# Reading an antibody interface with a FeoA-like protein

The starting design was an antibody Fv, a paired heavy and light variable domain, set against a ferrous iron transporter FeoA-like domain-containing protein from an unclassified Sulfurovum. Every structure and effect described here was predicted, and none rests on a binding measurement.

Target sequence: MSIVDMNIGEKAKVVDIHAQKDLKLRLQSLGLTRGADIEVRGFAIGKQNVELLVDDTLVGLRQTEMKLIEVQKVER

Starting design: VH: QVQLQESGAEVMKPGASVKISCKATGYTFTDYYMEWMKQRPGGGLEYIGEIYLSSGDTYYNEKFKGKATFTADTSSNTAYMQLSSLTSEDSAVYYCARRSGGKNYWGQGTTLTVSS VL: DIELTQSPATLSVTPGDSVSLSCRASQSVDNDLHWYQQKSHEPPRLLIKYANELQSGIPSRFSGSGSGTDFTLSINSVETEDFGMYFCGQSLNLPRTFGGGTKLEIK

Here is the predicted structure of the unmutated complex.
């Protein structure tokens, strides 16, 4: 699944980034590397933007970026 | 059990179009990306692109833009690849695959022969 | 695109020999390099993911090493069932790319 399909409060690990080099490097510089822990803290209206917690840092992503980040949810 | 079942072998004339299907069973279809690969005689593998089955968003390798088109029918858990304006260079085996997490599943392959 | 160059193109060996197959990337792929085995008339089979993670059901005589640009698949004491084609593939950047393959054949 990608981040765009997550709900507020869900936690996941990053599996892959489906992007070309430049965008992928940008997202990785924000901590979105394979195995990184993330939590959705909120969405803007219509999921236009997400606020993510990435290793204790808050990161904002646009919907086009959310769709590129494949994750596996952590369930308890 | 996860299974990807591709449509049967095709023999086509140059200039035609063909649509290859990939039916998925054993998992939630829309949770994953579906990849498509081409393998020519002699063994070379080429990545055609992928589709995110929840949204229908696609990525195409530049080499295959205008050649390949991905679609899906989520009600039948089936992904499709259409190849247009066929030439002898399109003769190959085509695979669908699901790559995610620690698993890698491939269809059995669809052999396409383009001959005049 | 990231080019992957496999060498040698063909390895002719006797069962019981140990071999190493090389895959070199035109730029760093970190550890996002995977090894596949393919036998005639079959889809590729994932052997090793992320440079060195042996897949379930794959014999322990297979191992992978390397990072960045230089990667090796090692087979300790080749068995007759190991003959076939071996490919490396990278998943760091789109488009994904694959090496040209190494044919492992009986001497």
């Amino acid at each position: 699944m990608s981040i765009v399909d997550m709900n507020i409060g869900e936690k996941a690990k990053v599996v892959d980034i489906h992007a070309q080099k430049d965008l992928k490097l940008r997202l990785q510089s924000l901590g979105l590397t394979r195995g990184a822990d993330i939590e959705v803290r909120g969405f803007a209206i219509g999921k236009q933007n997400v606020e993510l917690l990435v290793d204790d840092t808050l990161v904002g992503l646009r919907q086009t970026e959310m769709k590129l980040i494949e994750v596996q949810k952590v369930e308890r | 059990q996860v299974q990807l079942q591709e449509s049967g072998a095709e023999v086509m004339k140059p200039g035609a179009s063909v649509k290859i299907s990939c039916k998925a069973t054993g998992y939630t279809f829309t949770d994953y990306y579906m990849e498509w690969m081409k393998q020519r005689p002699g063994g070379g593998l080429e990545y055609i692109g992928e589709i995110y089955l929840s949204s229908g968003d696609t990525y195409y390798n530049e080499k295959f833009k205008g050649k390949a088109t991905f679609t899906a029918d989520t009600s039948s858990n089936t992904a499709y690849m259409q190849l247009s304006s066929l030439t002898s260079e399109d003769s190959a085996v085509y695979y669908c695959a699901r790559r995610s997490g620690g698993k890698n599943y491939w269809g059995q392959g669809t052999t396409l022969t383009v001959s005049s | 695109d990231i080019e992957l160059t496999q060498s040698p193109a063909t390895l002719s060996v006797t069962p019981g020999d140990s071999v190493s197959l090389s895959c070199r990337a035109s730029q760093s792929v970190d550890n996002d390099l995977h090894w596949y085995q393919q036998k005639s008339h079959e889809p590729p089979r994932l052997l090793i993911k992320y440079a060195n993670e042996l897949q379930s059901g794959i014999p322990s005589r297979f191992s992978g090493s390397g990072s960045g640009t230089d990667f090796t698949l090692s087979i300790n004491s080749v068995e007759t069932e190991d003959f076939g084609m071996y490919f490396c593939g990278q998943s760091l950047n789109l488009p994904r790319t694959f090496g040209g393959g190494t044919k492992l054949e009986i001497k």

Residues are numbered sequentially along each chain, without an antibody numbering scheme. The heavy chain covered the target's N-terminus, from Met1 to Asp5, and reached its Asp16, His18, Lys67 and Glu70. The light chain lay along the target's loop at His18 and Ala19, the helix carrying Lys21 and Lys24, and the loop residue Arg34.

## Heavy Ser55Thr / light Leu94Ile

Heavy Ser55, in CDR-H2, had no consistent contact with the target, while light Leu94, in CDR-L3, rested against target His18 and Ala19. Together the changes were predicted to strengthen binding greatly, and this candidate became the best design so far.

Thr55 only grazed target Val4 and Asp5. Ile94 kept leucine's contacts, added Gln20 and formed a backbone-to-backbone hydrogen bond with Ala19. Isoleucine branches close to the main chain and favors an extended backbone, which may suit that pairing, though neither change was tested alone.

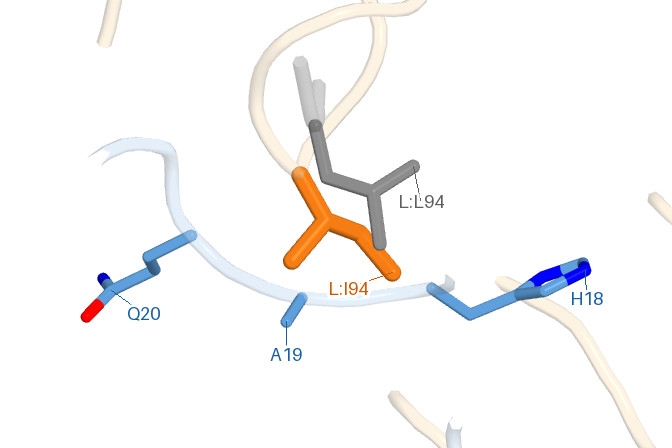
Light Leu94Ile beside target His18, Ala19 and Gln20, with the old side chain in gray, the new one in orange and target residues in blue. These views use one predicted model apiece and draw its polar contacts as dashes; a bond that most other predictions lack is treated as absent in the text.

## Light Leu92Lys / Ile94Leu

In CDR-L3, Leu92 lay against target Lys21 and Lys24, and Ile94 held the neighboring loop. This pair was expected to reduce affinity and was dropped.

Lys92 made a backbone hydrogen bond to target Lys24 but lost the packing, and Leu94 gave up both Gln20 and the bond to Ala19. A positive charge beside two lysines is a plausible liability, as is the looser hold on the loop.

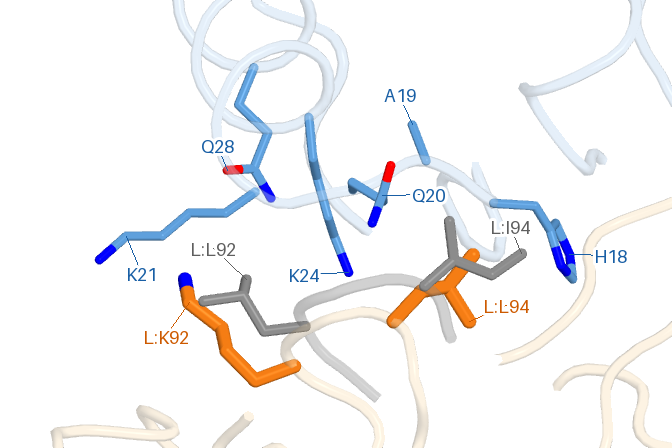
Light Ile94Leu and Leu92Lys with target His18, Ala19, Gln20, Lys21, Lys24 and Gln28.

## Heavy Asp31Glu / Asp57Leu

Asp31, in CDR-H1, shared a backbone hydrogen bond with target Met1. Asp57, in CDR-H2, formed a salt bridge with target Lys67. The prediction was for severe damage, so the candidate was set aside.

No reliable binding pose emerged. Leucine cannot balance a lysine's charge, making the salt bridge a natural suspect, but Glu31 may have contributed.

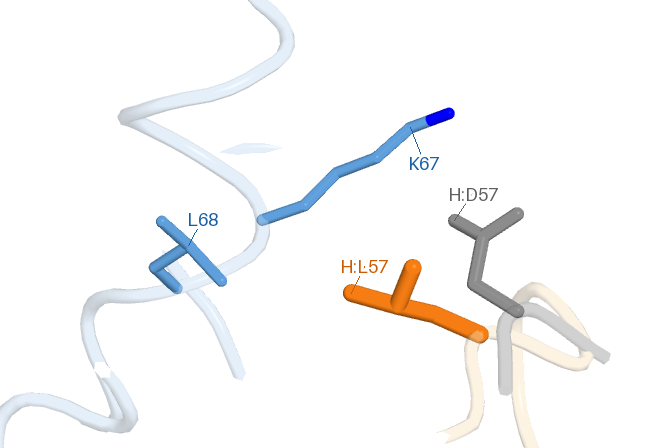
Heavy Asp57Leu near target Lys67 and Leu68.

## Heavy Tyr52Phe / light Ile94Trp

Heavy Tyr52, in CDR-H2, nestled against target Met1, Ser2 and Asp5, hydrogen bonding to Asp5 and the Ser2 backbone. Light Ile94 lined the loop from His18 to Gln20. Binding was predicted to weaken sharply, and neither change was kept.

The antibody could not be placed with confidence. Phenylalanine lacks tyrosine's hydrogen-bonding hydroxyl, and tryptophan may be too large for the space beside the loop.

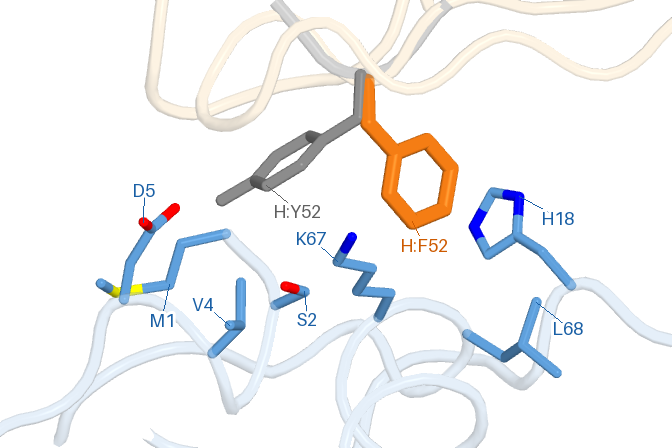
Heavy Tyr52Phe, overlaid on the earlier design's pose, with target Met1, Ser2, Val4, Asp5, His18, Lys67 and Leu68.

## Heavy Tyr33Asn

This CDR-H1 tyrosine leaned on target His18 and Glu70 and hydrogen bonded to the Lys67 backbone. Asparagine was predicted to be highly damaging and was rejected.

This single change left the pose uncertain. A short polar side chain probably cannot fill the space that the ring occupied between the two target residues.

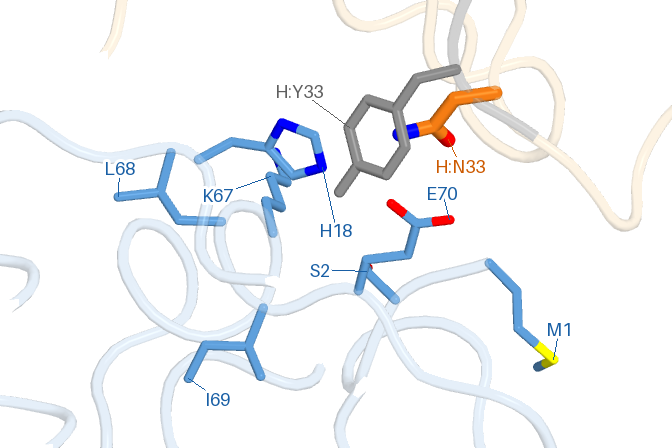
Heavy Tyr33Asn among target Met1, Ser2, His18, Lys67, Leu68, Ile69 and Glu70.

## Light Ser91Gln / Ile94Asn

In the best design so far, Ser91 of CDR-L3 made a backbone hydrogen bond to target Lys24, while Ile94 covered His18, Ala19 and Gln20. The changes were expected to reduce affinity steeply and went no further.

The model found no dependable arrangement. Asparagine offers less nonpolar surface than isoleucine, and glutamine might crowd a position built around serine.

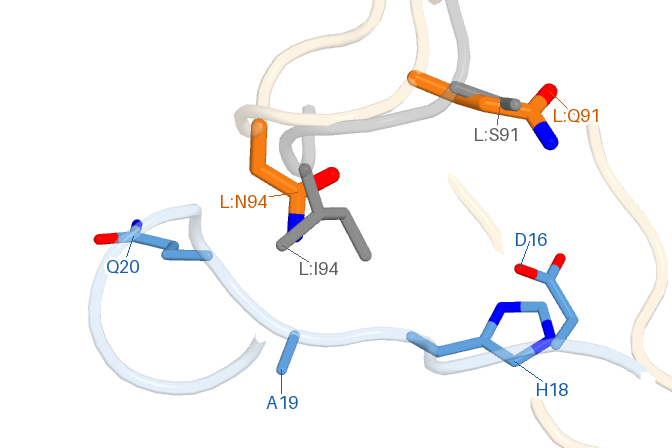
Light Ile94Asn and Ser91Gln with target Asp16, His18, Ala19 and Gln20.

## Heavy Asp31Ile / light Gln27Glu

Heavy Asp31 met target Met1 through its backbone, and light Gln27, in CDR-L1, hydrogen bonded to target Lys21. A major weakening of binding was predicted, leaving the best design so far unchanged.

There was no trustworthy pose, and the earlier contacts do not explain why: isoleucine retains a backbone, and glutamate could in principle pair with lysine.

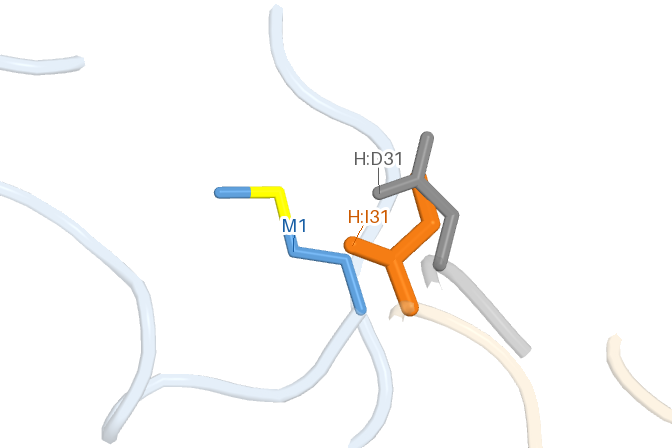
Heavy Asp31Ile beside target Met1.

## Heavy Ser100Glu

Ser100, in CDR-H3, hydrogen bonded to target Glu70. Glutamate here was expected to reduce affinity and was not retained.

Glu100 made only faint contact with Glu70, although the backbone of heavy Gly101 picked up a bond to it. Replacing a small hydrogen-bond donor with an acid, next to another acid, probably accounted for the loss.

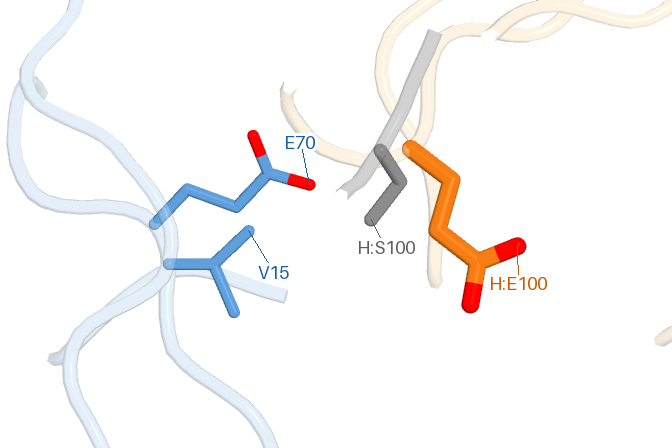
Heavy Ser100Glu near target Val15 and Glu70.

## Light Leu92Phe

Leu92 sat against target Lys21 and Lys24. Phenylalanine was predicted to be advantageous, and the candidate took over as the best design so far.

Phe92 lay against target Lys24 and Gln28 and made a backbone hydrogen bond to Lys24. Its broad ring likely covered the nonpolar stems of these helix side chains better. Elsewhere, light Asp30 gained a hydrogen bond to Gln28, while hydrogen bonds to Lys21 and the salt bridge from heavy Arg99 to target Asp16 disappeared.

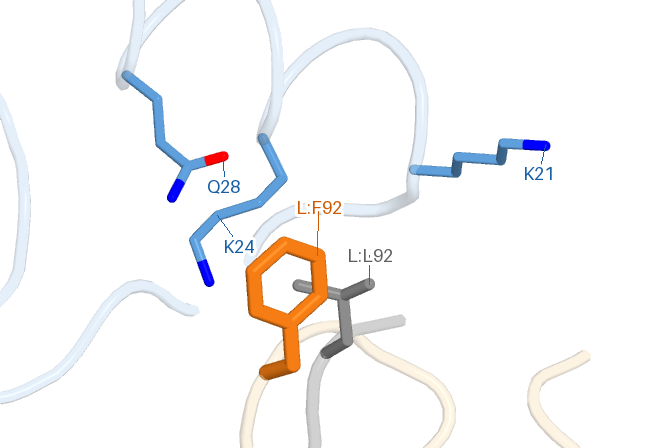
Light Leu92Phe with target Lys21, Lys24 and Gln28.

## Heavy Tyr33Phe / light Asp30Gln

Heavy Tyr33 touched target His18 and Glu70 and bonded to the Lys67 backbone. Light Asp30, in CDR-L1, bonded to target Gln28. The combination was expected to enhance affinity, and both changes were carried forward.

Phe33 preserved the packing without the hydrogen bond, and Gln30 still bonded to Gln28. Heavy Arg99 regained target Asp16, light Gln27 regained Lys21, and light Phe92 now lay against Lys21, Lys24 and Leu25. Considered alongside Tyr33Asn, this suggested that the ring mattered more than the hydroxyl, although the gain cannot be assigned to either change.

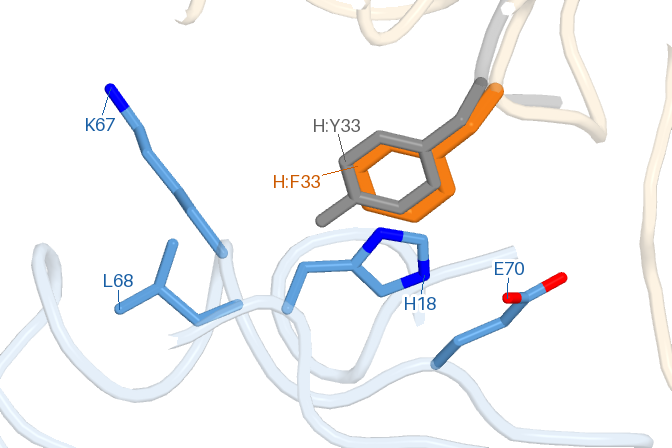
Heavy Tyr33Phe with target His18, Lys67, Leu68 and Glu70.

## Light Asp32Glu

Asp32, in CDR-L1, formed a salt bridge with target Lys24. The longer acid was predicted to be tolerated, with essentially unchanged binding, and the best design so far kept aspartate.

Glu32 maintained the bridge but came close to target Asp16. That like charge may have offset any benefit of the extra reach.

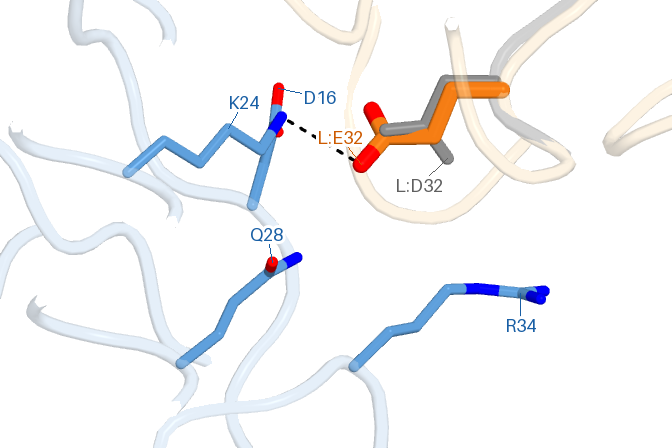
Light Asp32Glu among target Asp16, Lys24, Gln28 and Arg34.

## Heavy Tyr52Trp / light Phe92Tyr

Heavy Tyr52 bonded to target Ser2 and Asp5, and light Phe92 covered target Lys21, Lys24 and Leu25. These aromatic swaps were predicted to be very damaging and were discarded.

The complex had no well-defined pose. Tryptophan is bulkier and cannot reproduce tyrosine's hydroxyl geometry, while Tyr92 might bring a polar group too near Leu25.

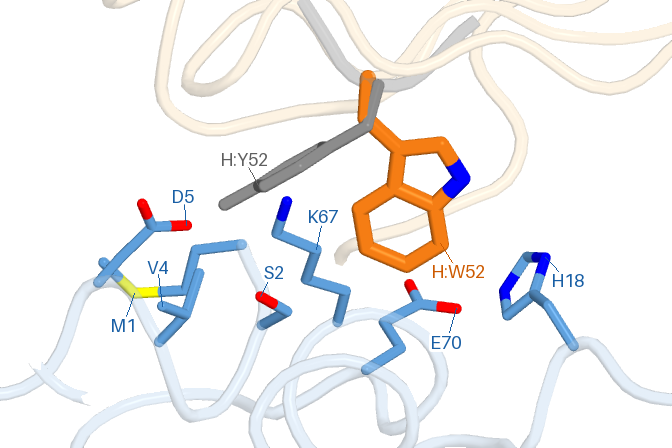
Heavy Tyr52Trp with target Met1, Ser2, Val4, Asp5, His18, Lys67 and Glu70.

## Heavy Tyr52Lys / light Asp32Tyr

Heavy Tyr52 contacted the target's N-terminus, and light Asp32 paired with target Lys24. Affinity was expected to fall dramatically, so both original residues stayed.

The docking was again uncertain. Lysine might complement target Asp5 but has no ring, and tyrosine cannot form the salt bridge to Lys24. Either loss could have mattered.

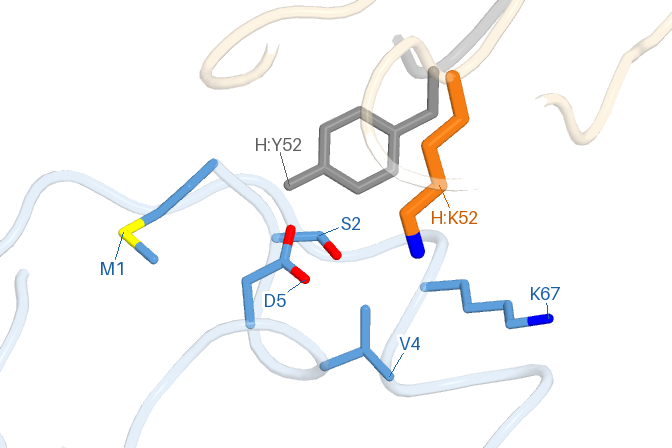
Heavy Tyr52Lys, superimposed on the earlier design's pose, with target Met1, Ser2, Val4, Asp5 and Lys67.

## Heavy Ser54Tyr / light Phe92Leu

Heavy Ser54, in CDR-H2, hydrogen bonded to target Asp5, while light Phe92 rested on the helix from Lys21 to Leu25. The pair was predicted to weaken binding drastically and was not adopted.

No convincing pose remained. Leu92 had been compatible with earlier designs, so suspicion falls more on Tyr54, which may be too large to take serine's place beside Asp5.

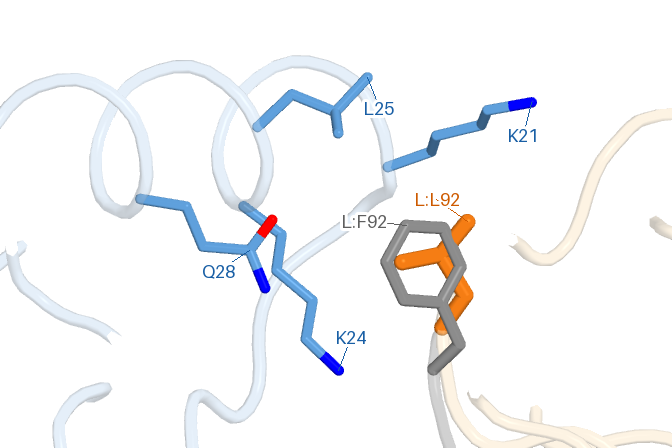
Light Phe92Leu with target Lys21, Lys24, Leu25 and Gln28.

## Heavy Phe33Tyr / Thr55Ser

Phe33 lay against target His18 and Glu70, and Thr55 brushed target Val4. Restoring both starting residues was expected to reduce affinity, and the best design so far stood.

Tyr33 recovered its hydrogen bond to the target's Lys67 backbone, while Ser55 had no lasting contact. An added hydrogen bond need not pay for the water it displaces, and threonine's methyl may have helped a little, but the two effects were not separated.

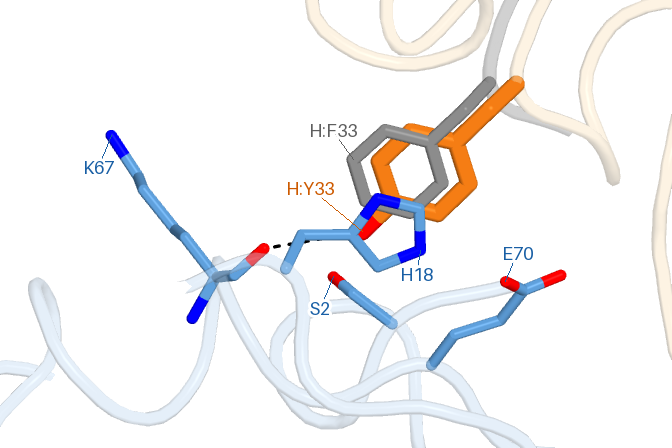
Heavy Phe33Tyr with target Ser2, His18, Lys67 and Glu70.

## The final design and what the target wants

The best design overall carried heavy Tyr33Phe / Ser55Thr and light Asp30Gln / Leu92Phe / Leu94Ile. It had a confidently modelled interface and was predicted to bind far more strongly than the start.

Final design: VH: QVQLQESGAEVMKPGASVKISCKATGYTFTDYFMEWMKQRPGGGLEYIGEIYLSTGDTYYNEKFKGKATFTADTSSNTAYMQLSSLTSEDSAVYYCARRSGGKNYWGQGTTLTVSS VL: DIELTQSPATLSVTPGDSVSLSCRASQSVQNDLHWYQQKSHEPPRLLIKYANELQSGIPSRFSGSGSGTDFTLSINSVETEDFGMYFCGQSFNIPRTFGGGTKLEIK

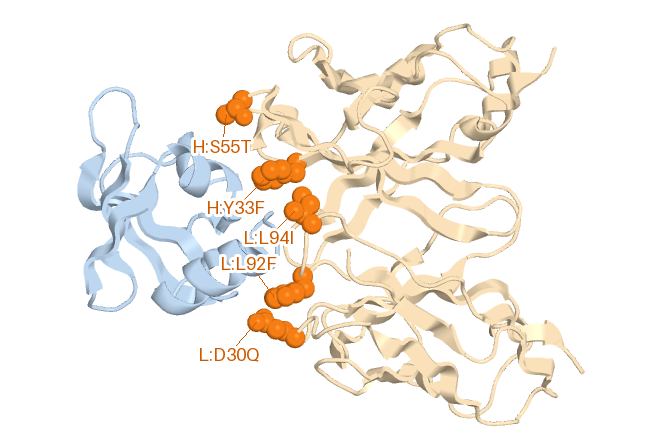
The whole final complex, with the target in pale blue, the binder in pale orange and side chains that differ from the start as orange spheres.

The predictions favored well-fitted nonpolar side chains along the target's loop and helix: an aromatic ring at heavy 33 against His18 and Glu70, phenylalanine at light 92 across Lys21, Lys24 and Leu25, and isoleucine at light 94 beside His18, Ala19 and Gln20.

Around these, they favored matched polar partners. Heavy Tyr52 and Ser54 served target Asp5, heavy Asp57 met Lys67, heavy Ser100 met Glu70, and either acid at light 32 met Lys24. The final interface also paired heavy Glu50 with His18 and heavy Arg99 with Asp16, though neither was varied.

The clearest things to avoid were a small polar residue at heavy 33 and an acid at heavy 100. Every candidate that replaced heavy Asp31, Tyr52, Ser54 or Asp57, or light Ile94, was also predicted to bind worse, as was the one with lysine at light 92. Those candidates all carried a second change, so they argue for caution without establishing that any one residue is essential.